# Side-chain swaps in a nanobody directed at a cytochrome c domain

A surface made mostly of loops poses a mixed chemical problem: a binder must cover exposed hydrocarbon and aromatic rings while satisfying the polar groups between them. Here the surface belongs to a cytochrome c domain-containing protein, and the binder is a 116-residue nanobody. All structures and outcomes below are model predictions, untested by experiment.

Target: MNKKVVAVLALALAGAAVWWTQNRQDSSGTGEPIVQVAVPSSLSPMAEQGKAAFDANCASCHGPTGSGRDGLAPPLIHKIYEPSHHSDMAFTLAVRQGVRAHHWRFGNMAPVDGVSDTSIKAITSYIRELQRANGIQ

Starting nanobody: EVQLVESGGGLVQAGGSLGLSCSASGLTDYILLMGWYRQAPGKQREFVARIDFLGNTNYADTVKGRFTISRDNAKNTVYLQMNSLKPEDTAVYYCSSLVMSGSTYWGQGTLVTVSS

The predicted pose of the binder on its target:
């Protein structure tokens, strides 16, 4: 058997295997929580309202504690969303206008209809209290 | 480009110990999770251990008490200390990393063989 032909076939198979592993997705996301979020023993009255509104409007994608869900949405309990980097108004804009992130595997976030300004402020208060309980200020 | 590189695999006798490491390079995004999976011949890939960016760890029941995952955030490196190894732990061990954009990256794997 020609050694050059064997070598070319071996290289082709190795290249195909590498290409296949790099381009094969294990699956669409699992929906599992991305980060384990410590939940404080009590919340302020505004954050209690925020939790209720978050559960109704946000938790299906972000998880009830803002942990994120694999393949669905990123965690909100992360330093990139702390007050100095992500204002409270940025949360309002995300709810009203959605978020364009088509280059992310999570994709775009659609606007969330039917959430009052008061509810958005309460939701933000809930997220801020969870952030602080996890060392994010 | 993001690359995950495993090291530390090899041949070890049953009851022995082995330490694996995985270094991530080329990152332009925050790491949310790093983990270890393994695949034995003829079996599906299975979860072994993971650690999130807050430091919380989770283990498969089959390795609890024997394996320890840890990380060095400054080096973007995760470690798996494997103690009390059994022939059933023989597998290719894969490192994985889930990043903020939602992408998951995989290493090429390192073979661990536990002889009786």
């Amino acid at each position: 058997m020609n050694k050059k032909v064997v070598a070319v076939l071996a290289l082709a198979l190795a290249g195909a295997a590498v290409w296949w592993t790099q381009n094969r997705q294990d699956s669409s996301g699992t929906g599992e929580p991305i980060v384990q979020v410590a939940v404080p023993s009590s919340l302020s009255p505004m954050a209690e309202q925020g939790k209720a509104a978050f559960d109704a409007n946000c938790a299906s994608c972000h998880g009830p504690t803002g942990s994120g869900r694999d393949g669905l949405a990123p965690p909100l309990i992360h330093k990139i969303y702390e007050p100095s980097h992500h204002s409270d108004m940025a949360f309002t804009l995300a709810v009203r206008q959605g978020v364009r992130a088509h280059h992310w595997r999570f994709g775009n976030m659609a606007p969330v209809d039917g959430v009052s300004d008061t509810s958005i402020k309460a939701i933000t208060s809930y997220i801020r209290e969870l952030q602080r309980a996890n060392g994010i200020q | 480009e993001v690359q995950l590189v495993e090291s530390g695999g090899g041949l070890v006798q049953a009851g022995g110990s082995l330490g694996l490491s995985c270094s991530a390079s080329g990152l332009t995004d925050y790491i949310l999770l790093m983990g270890w999976y393994r695949q034995a011949p003829g079996k599906q890939r299975e979860f072994v251990a993971r650690i999130d960016f807050l430091g919380n760890t989770n283990y498969a029941d089959t390795v609890k008490g024997r394996f320890t995952i840890s990380r060095d955030n400054a080096k973007n490196t995760v470690y798996l200390q494997m103690n009390s190894l059994k022939p059933e732990d023989t597998a290719v061990y894969y490192c994985s990393s889930l990043v903020m954009s939602g992408s998951t990256y995989w290493g090429q794997g390192t073979l661990v063989t536990v002889s009786s």

Numbering is sequential along each chain and follows no antibody scheme. Each candidate is built from, and compared with, the best design so far, called the reference. Swaps always concern the binder.

## p.Ser101Ala/p.Gly102Ala

In CDR3, Ser101 lies against target Trp104 and forms a backbone-to-backbone hydrogen bond with target Arg105, while Gly102 grazes Arg105 and Phe106. By the model's reckoning, the double-alanine candidate is a far weaker binder than the reference. No reliable pose emerges. Losing serine's hydroxyl or glycine's flexibility may disturb the loop's backbone pairing.

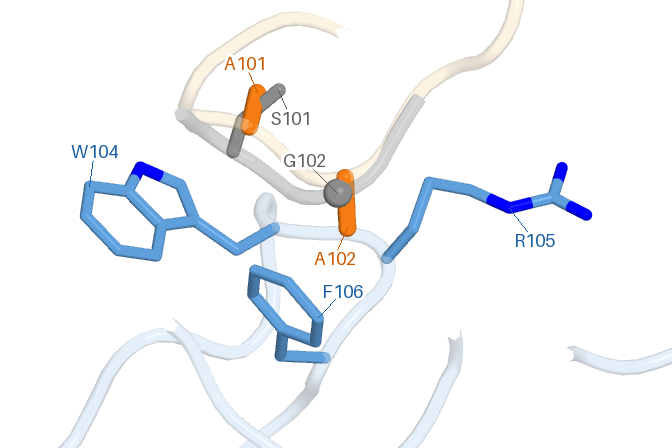
Swaps p.Ser101Ala/p.Gly102Ala overlaid on the reference pose near target Trp104, Arg105 and Phe106, with old side chains gray, new ones orange and target residues blue. Dashes in these pictures mark polar contacts in a single prediction; a bond that most other predictions lack is treated as absent in the text.

## p.Phe53Ser/p.Ser103Asp

Phe53 in CDR2 rests on target Val35 and His78, and Ser103 in CDR3 brushes target Arg105. With both swaps, predicted binding goes up, and they are carried forward.

Both new residues touch their neighbours only lightly. However, binder Leu54 gains target Val37 and Ile77, and binder Met100 gains Trp104, although binder Tyr30 loses Lys79. Removing the ring may let CDR2 settle closer, and aspartate complements arginine's charge, but their contributions cannot be separated.

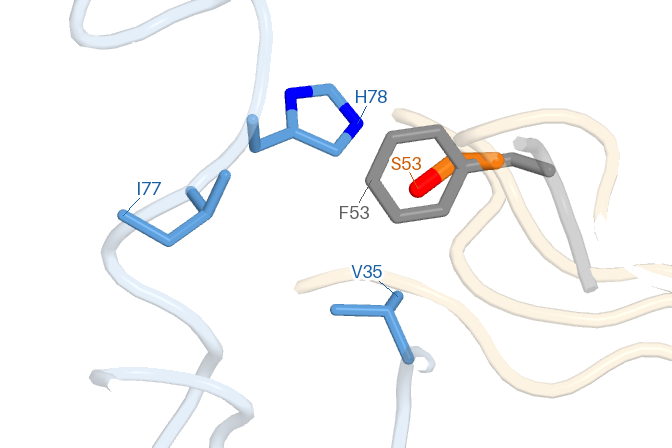
Swap p.Phe53Ser beside target Val35, Ile77 and His78.

## p.Leu54Val

Leu54 in CDR2 now contacts target Val35, Val37, Ile77 and Asn134. Valine here is expected to lower affinity sharply. The model cannot place the candidate with confidence, suggesting that a shorter, β-branched side chain fails to fill this largely hydrophobic patch.

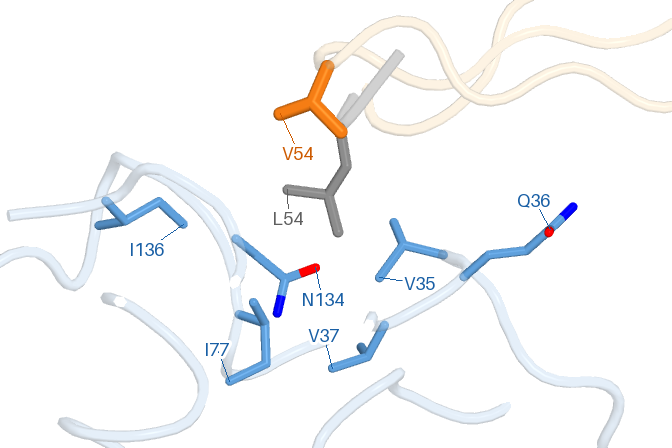
Swap p.Leu54Val overlaid on the reference pose among target Val35, Val37, Ile77 and Asn134.

## p.Leu33Val

Leu33 in CDR1 leans on target Ile34. The computed effect of valine on binding is an improvement, and this candidate becomes the reference. Val33 hardly reaches Ile34, but binder Arg50 gains a hydrogen bond to that residue's backbone. The smaller side chain plausibly makes room for this polar contact.

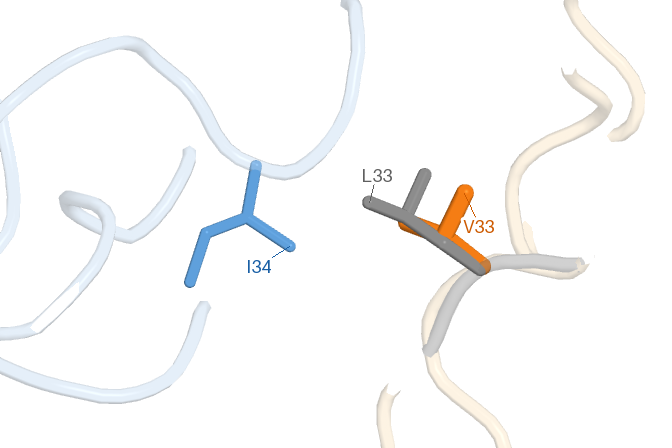
Swap p.Leu33Val beside target Ile34, with the old binder laid onto the new pose.

## p.Val33Phe

Phenylalanine replaces the same valine, which only skims target Ile34. For this swap, modelled binding is much lower. No dependable pose is found, consistent with crowding: at this position the predictions worsen from valine to leucine to phenylalanine.

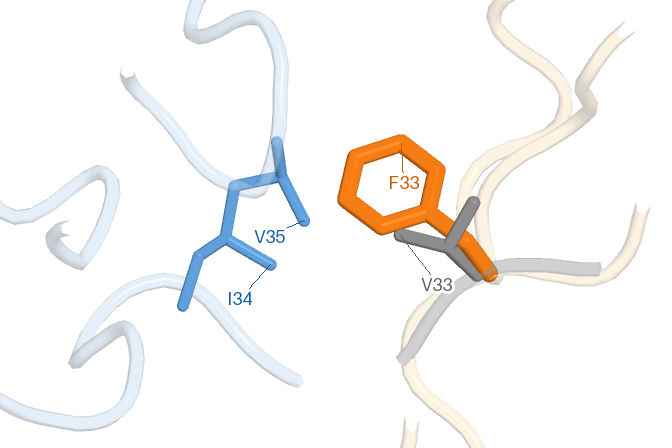
Swap p.Val33Phe overlaid on the reference pose near target Ile34 and Val35.

## p.Asn56Gly

Asn56 in CDR2 lies against target Gln36 and hydrogen-bonds to its backbone. The glycine candidate and the reference are predicted to bind about equally, so Asn56 stays.

Gly56 retains little contact, and binder Met100 loses target Pro74. Binder Thr57, however, gains a backbone hydrogen bond with Gln36, which may compensate.

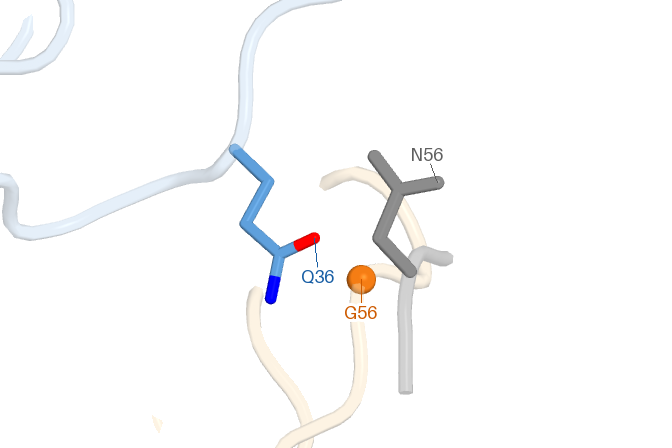
Swap p.Asn56Gly beside target Gln36.

## p.Asp29Tyr/p.Ser101Tyr

Asp29 in CDR1 grazes target Trp104. Ser101 rests on the same ring, and its backbone now pairs with both target Arg105 and Phe106. The model rates the candidate a far weaker binder than the reference. It yields no credible pose; two added rings may overcrowd Trp104, though neither is tested alone.

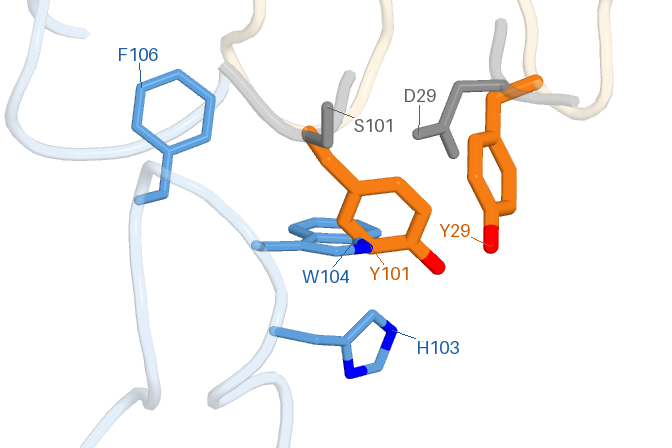
Swaps p.Asp29Tyr/p.Ser101Tyr overlaid on the reference pose near target His103, Trp104 and Phe106.

## p.Asn56Gly/p.Asp103Asn

Asn56 hydrogen-bonds to target Gln36, and in the current reference Asp103 forms a salt bridge with target Arg105. With these swaps, computed binding goes down.

Binder Thr57 again bonds to Gln36 as Gly56 gives up most of its contact, while Asn103 touches Arg105 without an ion pair. Because p.Asn56Gly alone is neutral, the lost negative charge is the likely cause.

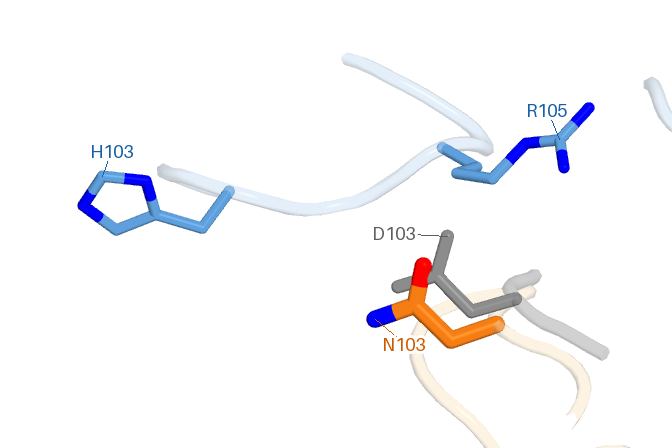
Swap p.Asp103Asn beside target His103 and Arg105.

## p.Asn56Glu/p.Asp103Lys

The same two residues, partners of target Gln36 and Arg105, now become glutamate and lysine. The pair is expected to lower affinity greatly. No pose is trustworthy. Lysine would face arginine with a like charge, which fits the previous result, but Glu56 may also contribute.

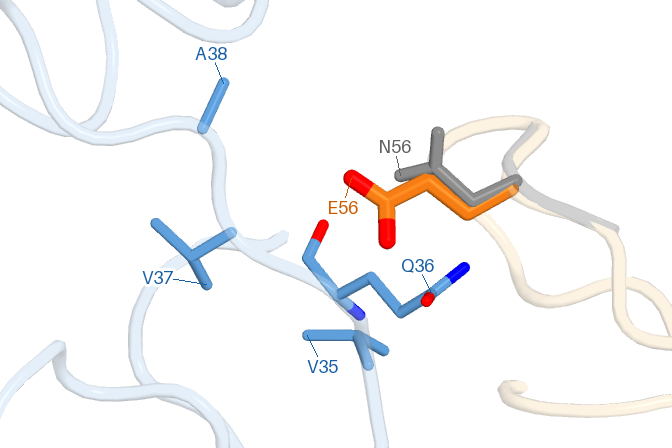
Swap p.Asn56Glu overlaid on the reference pose along target Val35, Gln36, Val37 and Ala38.

## p.Tyr30Ala/p.Leu54Lys

Tyr30 in CDR1 covers target His78 and Ile80, and Leu54 occupies the patch around target Val35, Val37 and Ile77. The predicted effect on binding is a large reduction. The complex cannot be modelled confidently. Burying lysine's charge among aliphatic residues is probably costly, although the share due to Ala30 is unknown.

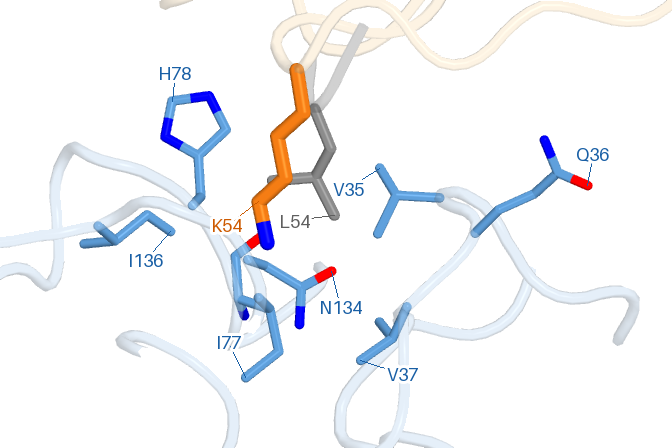
Swap p.Leu54Lys overlaid on the reference pose among target Val35, Val37, Ile77 and Asn134.

## p.Ile31Thr/p.Asp52Ile

Ile31 in CDR1 makes a backbone hydrogen bond with target His78. Asp52 in CDR2 touches target Val35 and hydrogen-bonds to the Gln36 backbone. For this candidate, expected binding is far lower. Its placement is unresolved. Isoleucine cannot reproduce aspartate's side-chain hydrogen bonding, and threonine might alter the shape of CDR1; either could be responsible.

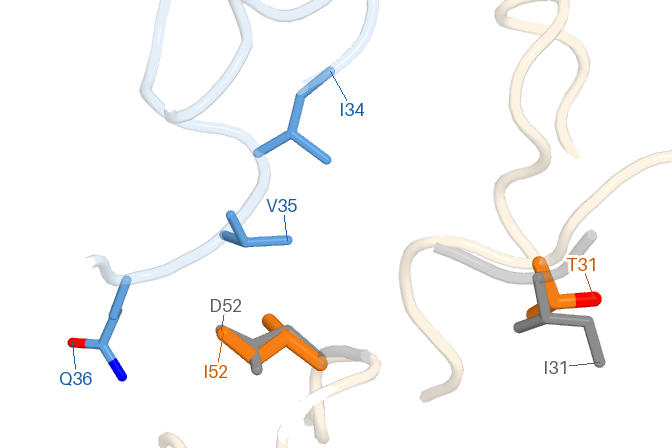
Swaps p.Ile31Thr/p.Asp52Ile overlaid on the reference pose near target Ile34, Val35 and Gln36.

## p.Tyr30Val/p.Val33Leu

Tyr30 contacts target His78 and Ile80, while Val33 sits at the edge of target Ile34. Set against the reference, the candidate is predicted to bind more weakly.

Val30 keeps both contacts and Leu33 regains Ile34, but binder Arg50 loses its hydrogen bond. This mirrors p.Leu33Val and suggests that leucine obstructs that bond, without ruling out a cost from Val30.

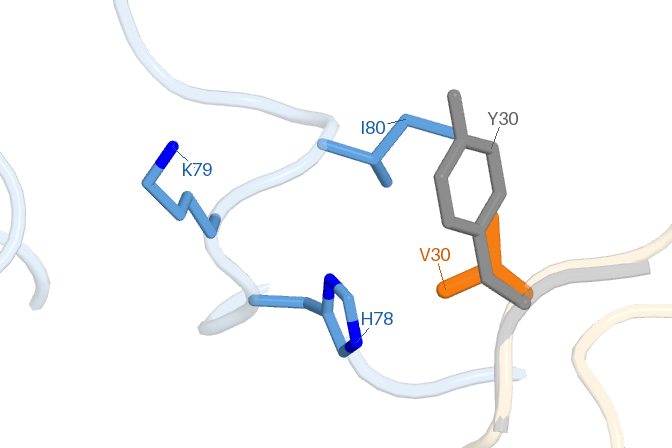
Swap p.Tyr30Val beside target His78, Lys79 and Ile80.

## p.Arg50Gln/p.Val99Thr

Arg50 in CDR2 bonds to the backbone of target Ile34, and Val99 in CDR3 brushes target Phe106. By the model's estimate, the candidate is a much weaker binder.

Thr99 keeps the light contact, whereas Gln50 finds no stable partner. Glutamine is probably too short to replace arginine, though an effect of Thr99 on its loop remains possible.

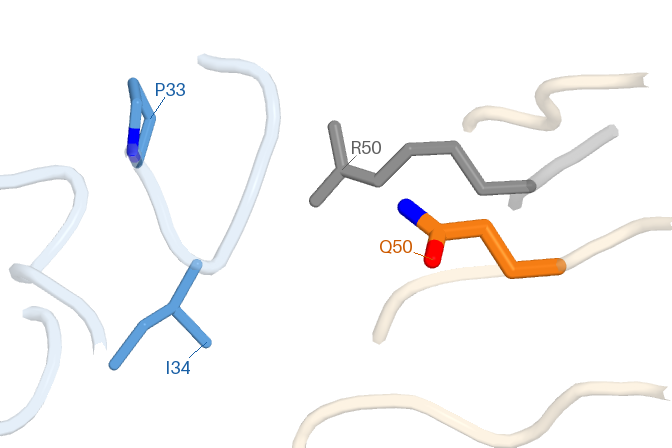
Swap p.Arg50Gln near target Pro33 and Ile34.

## p.Ser101Tyr/p.Asp103Ser

Ser101 pairs with the backbone of target Arg105 and Phe106, and Asp103 supplies the salt bridge to Arg105. With both replaced, modelled binding falls steeply.

Tyr101 moves onto target His103 and binder Ser103 onto target Trp104, and both the backbone pairing and the salt bridge vanish. Binder Met100 loses Trp104, and target His78 exchanges binder Tyr30 for Leu32. CDR3 appears to be displaced, with new packing a poor substitute for its polar bonds.

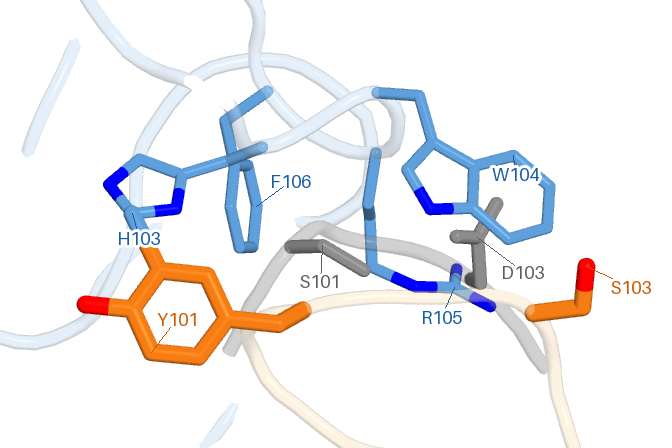
Swaps p.Ser101Tyr/p.Asp103Ser beside target His103, Trp104, Arg105 and Phe106.

## p.Arg50Tyr/p.Ser101Ala

Arg50 holds the backbone of target Ile34, and Ser101 lies along target Trp104, Arg105 and Phe106. These swaps are expected to lower affinity severely. No convincing pose results. Both remove polar side chains at hydrogen-bonding positions, so the loss cannot be assigned to one.

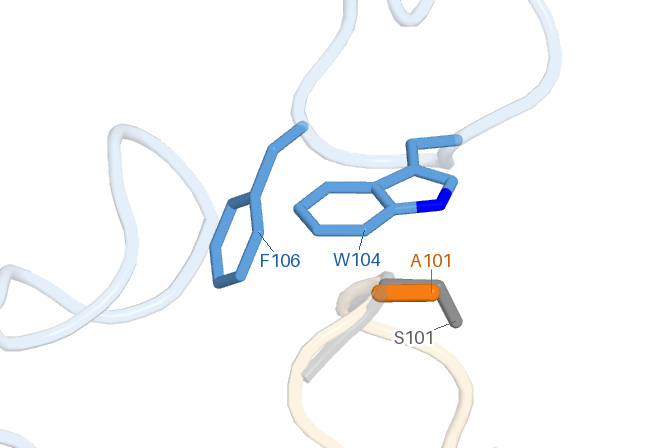
Swap p.Ser101Ala overlaid on the reference pose near target Trp104 and Phe106.

## p.Tyr30Gln/p.Thr57Ile

Tyr30 rests on target His78 and Ile80, and Thr57 in CDR2 grazes target Gln36. The predicted effect on binding is an improvement, and both swaps are kept.

Gln30 only brushes Ile80, Ile57 has no lasting target contact, and binder Leu32 gains His78. CDR1 may reseat slightly, but the contacts do not clearly explain the gain or credit either swap.

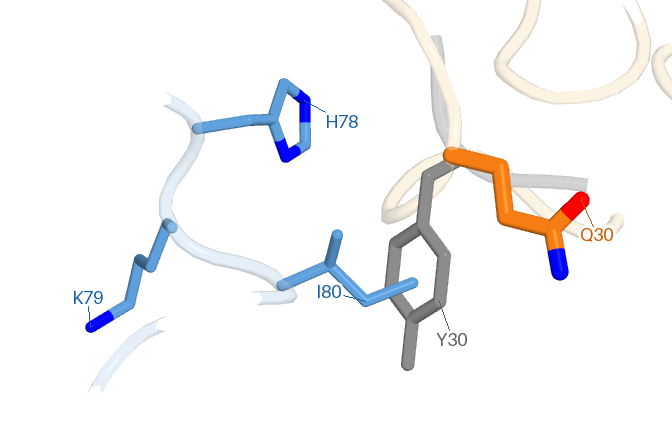
Swap p.Tyr30Gln beside target His78, Lys79 and Ile80.

## The resulting design

The best design carries p.Tyr30Gln/p.Leu33Val/p.Phe53Ser/p.Thr57Ile/p.Ser103Asp. It is predicted to bind far better than the starting nanobody, with a confidently modelled interface.

Final nanobody: EVQLVESGGGLVQAGGSLGLSCSASGLTDQILVMGWYRQAPGKQREFVARIDSLGNINYADTVKGRFTISRDNAKNTVYLQMNSLKPEDTAVYYCSSLVMSGDTYWGQGTLVTVSS

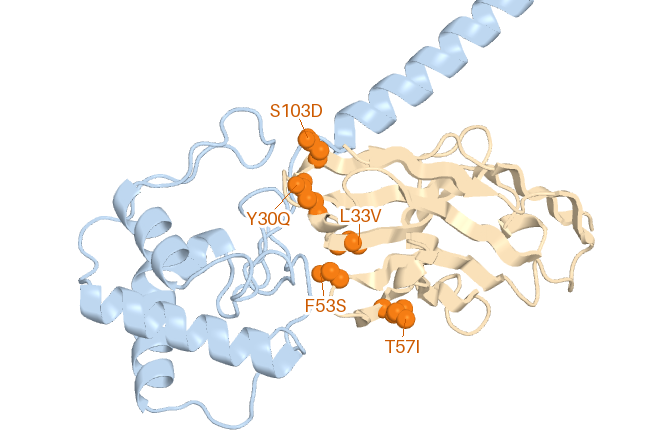
The final complex, with the target pale blue, the binder pale orange and side chains that differ from the start as orange spheres.

## What this target asks of a binder

The predictions favor hydrogen bonds to exposed target backbone, flanked by well-fitted hydrophobic side chains. Binder Arg50 reaches the backbone of target Ile34, and Asp52 and Asn56 that of Gln36, although Asn56 can give way to glycine. Binder Ile31 bonds through its backbone to target His78, and a small serine at 101 pairs with target Arg105 and Phe106. An acid at binder position 103 is favored near Arg105, though the salt bridge is not evident in the final model.

Among the hydrophobic contacts, binder Leu54 fits target Val35, Val37 and Ile77. Binder Leu32 and Leu98 cover target Ile34, and Met100 spans target Pro74, His78, Tyr81 and Trp104, but these three are never varied. Valine is preferred at binder position 33, and neither 30 nor 53 needs a ring.

The predictions argue against bulk at binder position 33 and against shortening Leu54. From paired swaps, and so less certainly, they also disfavor lysine at 54 or 103 and replacing Arg50, Asp52 or Ser101.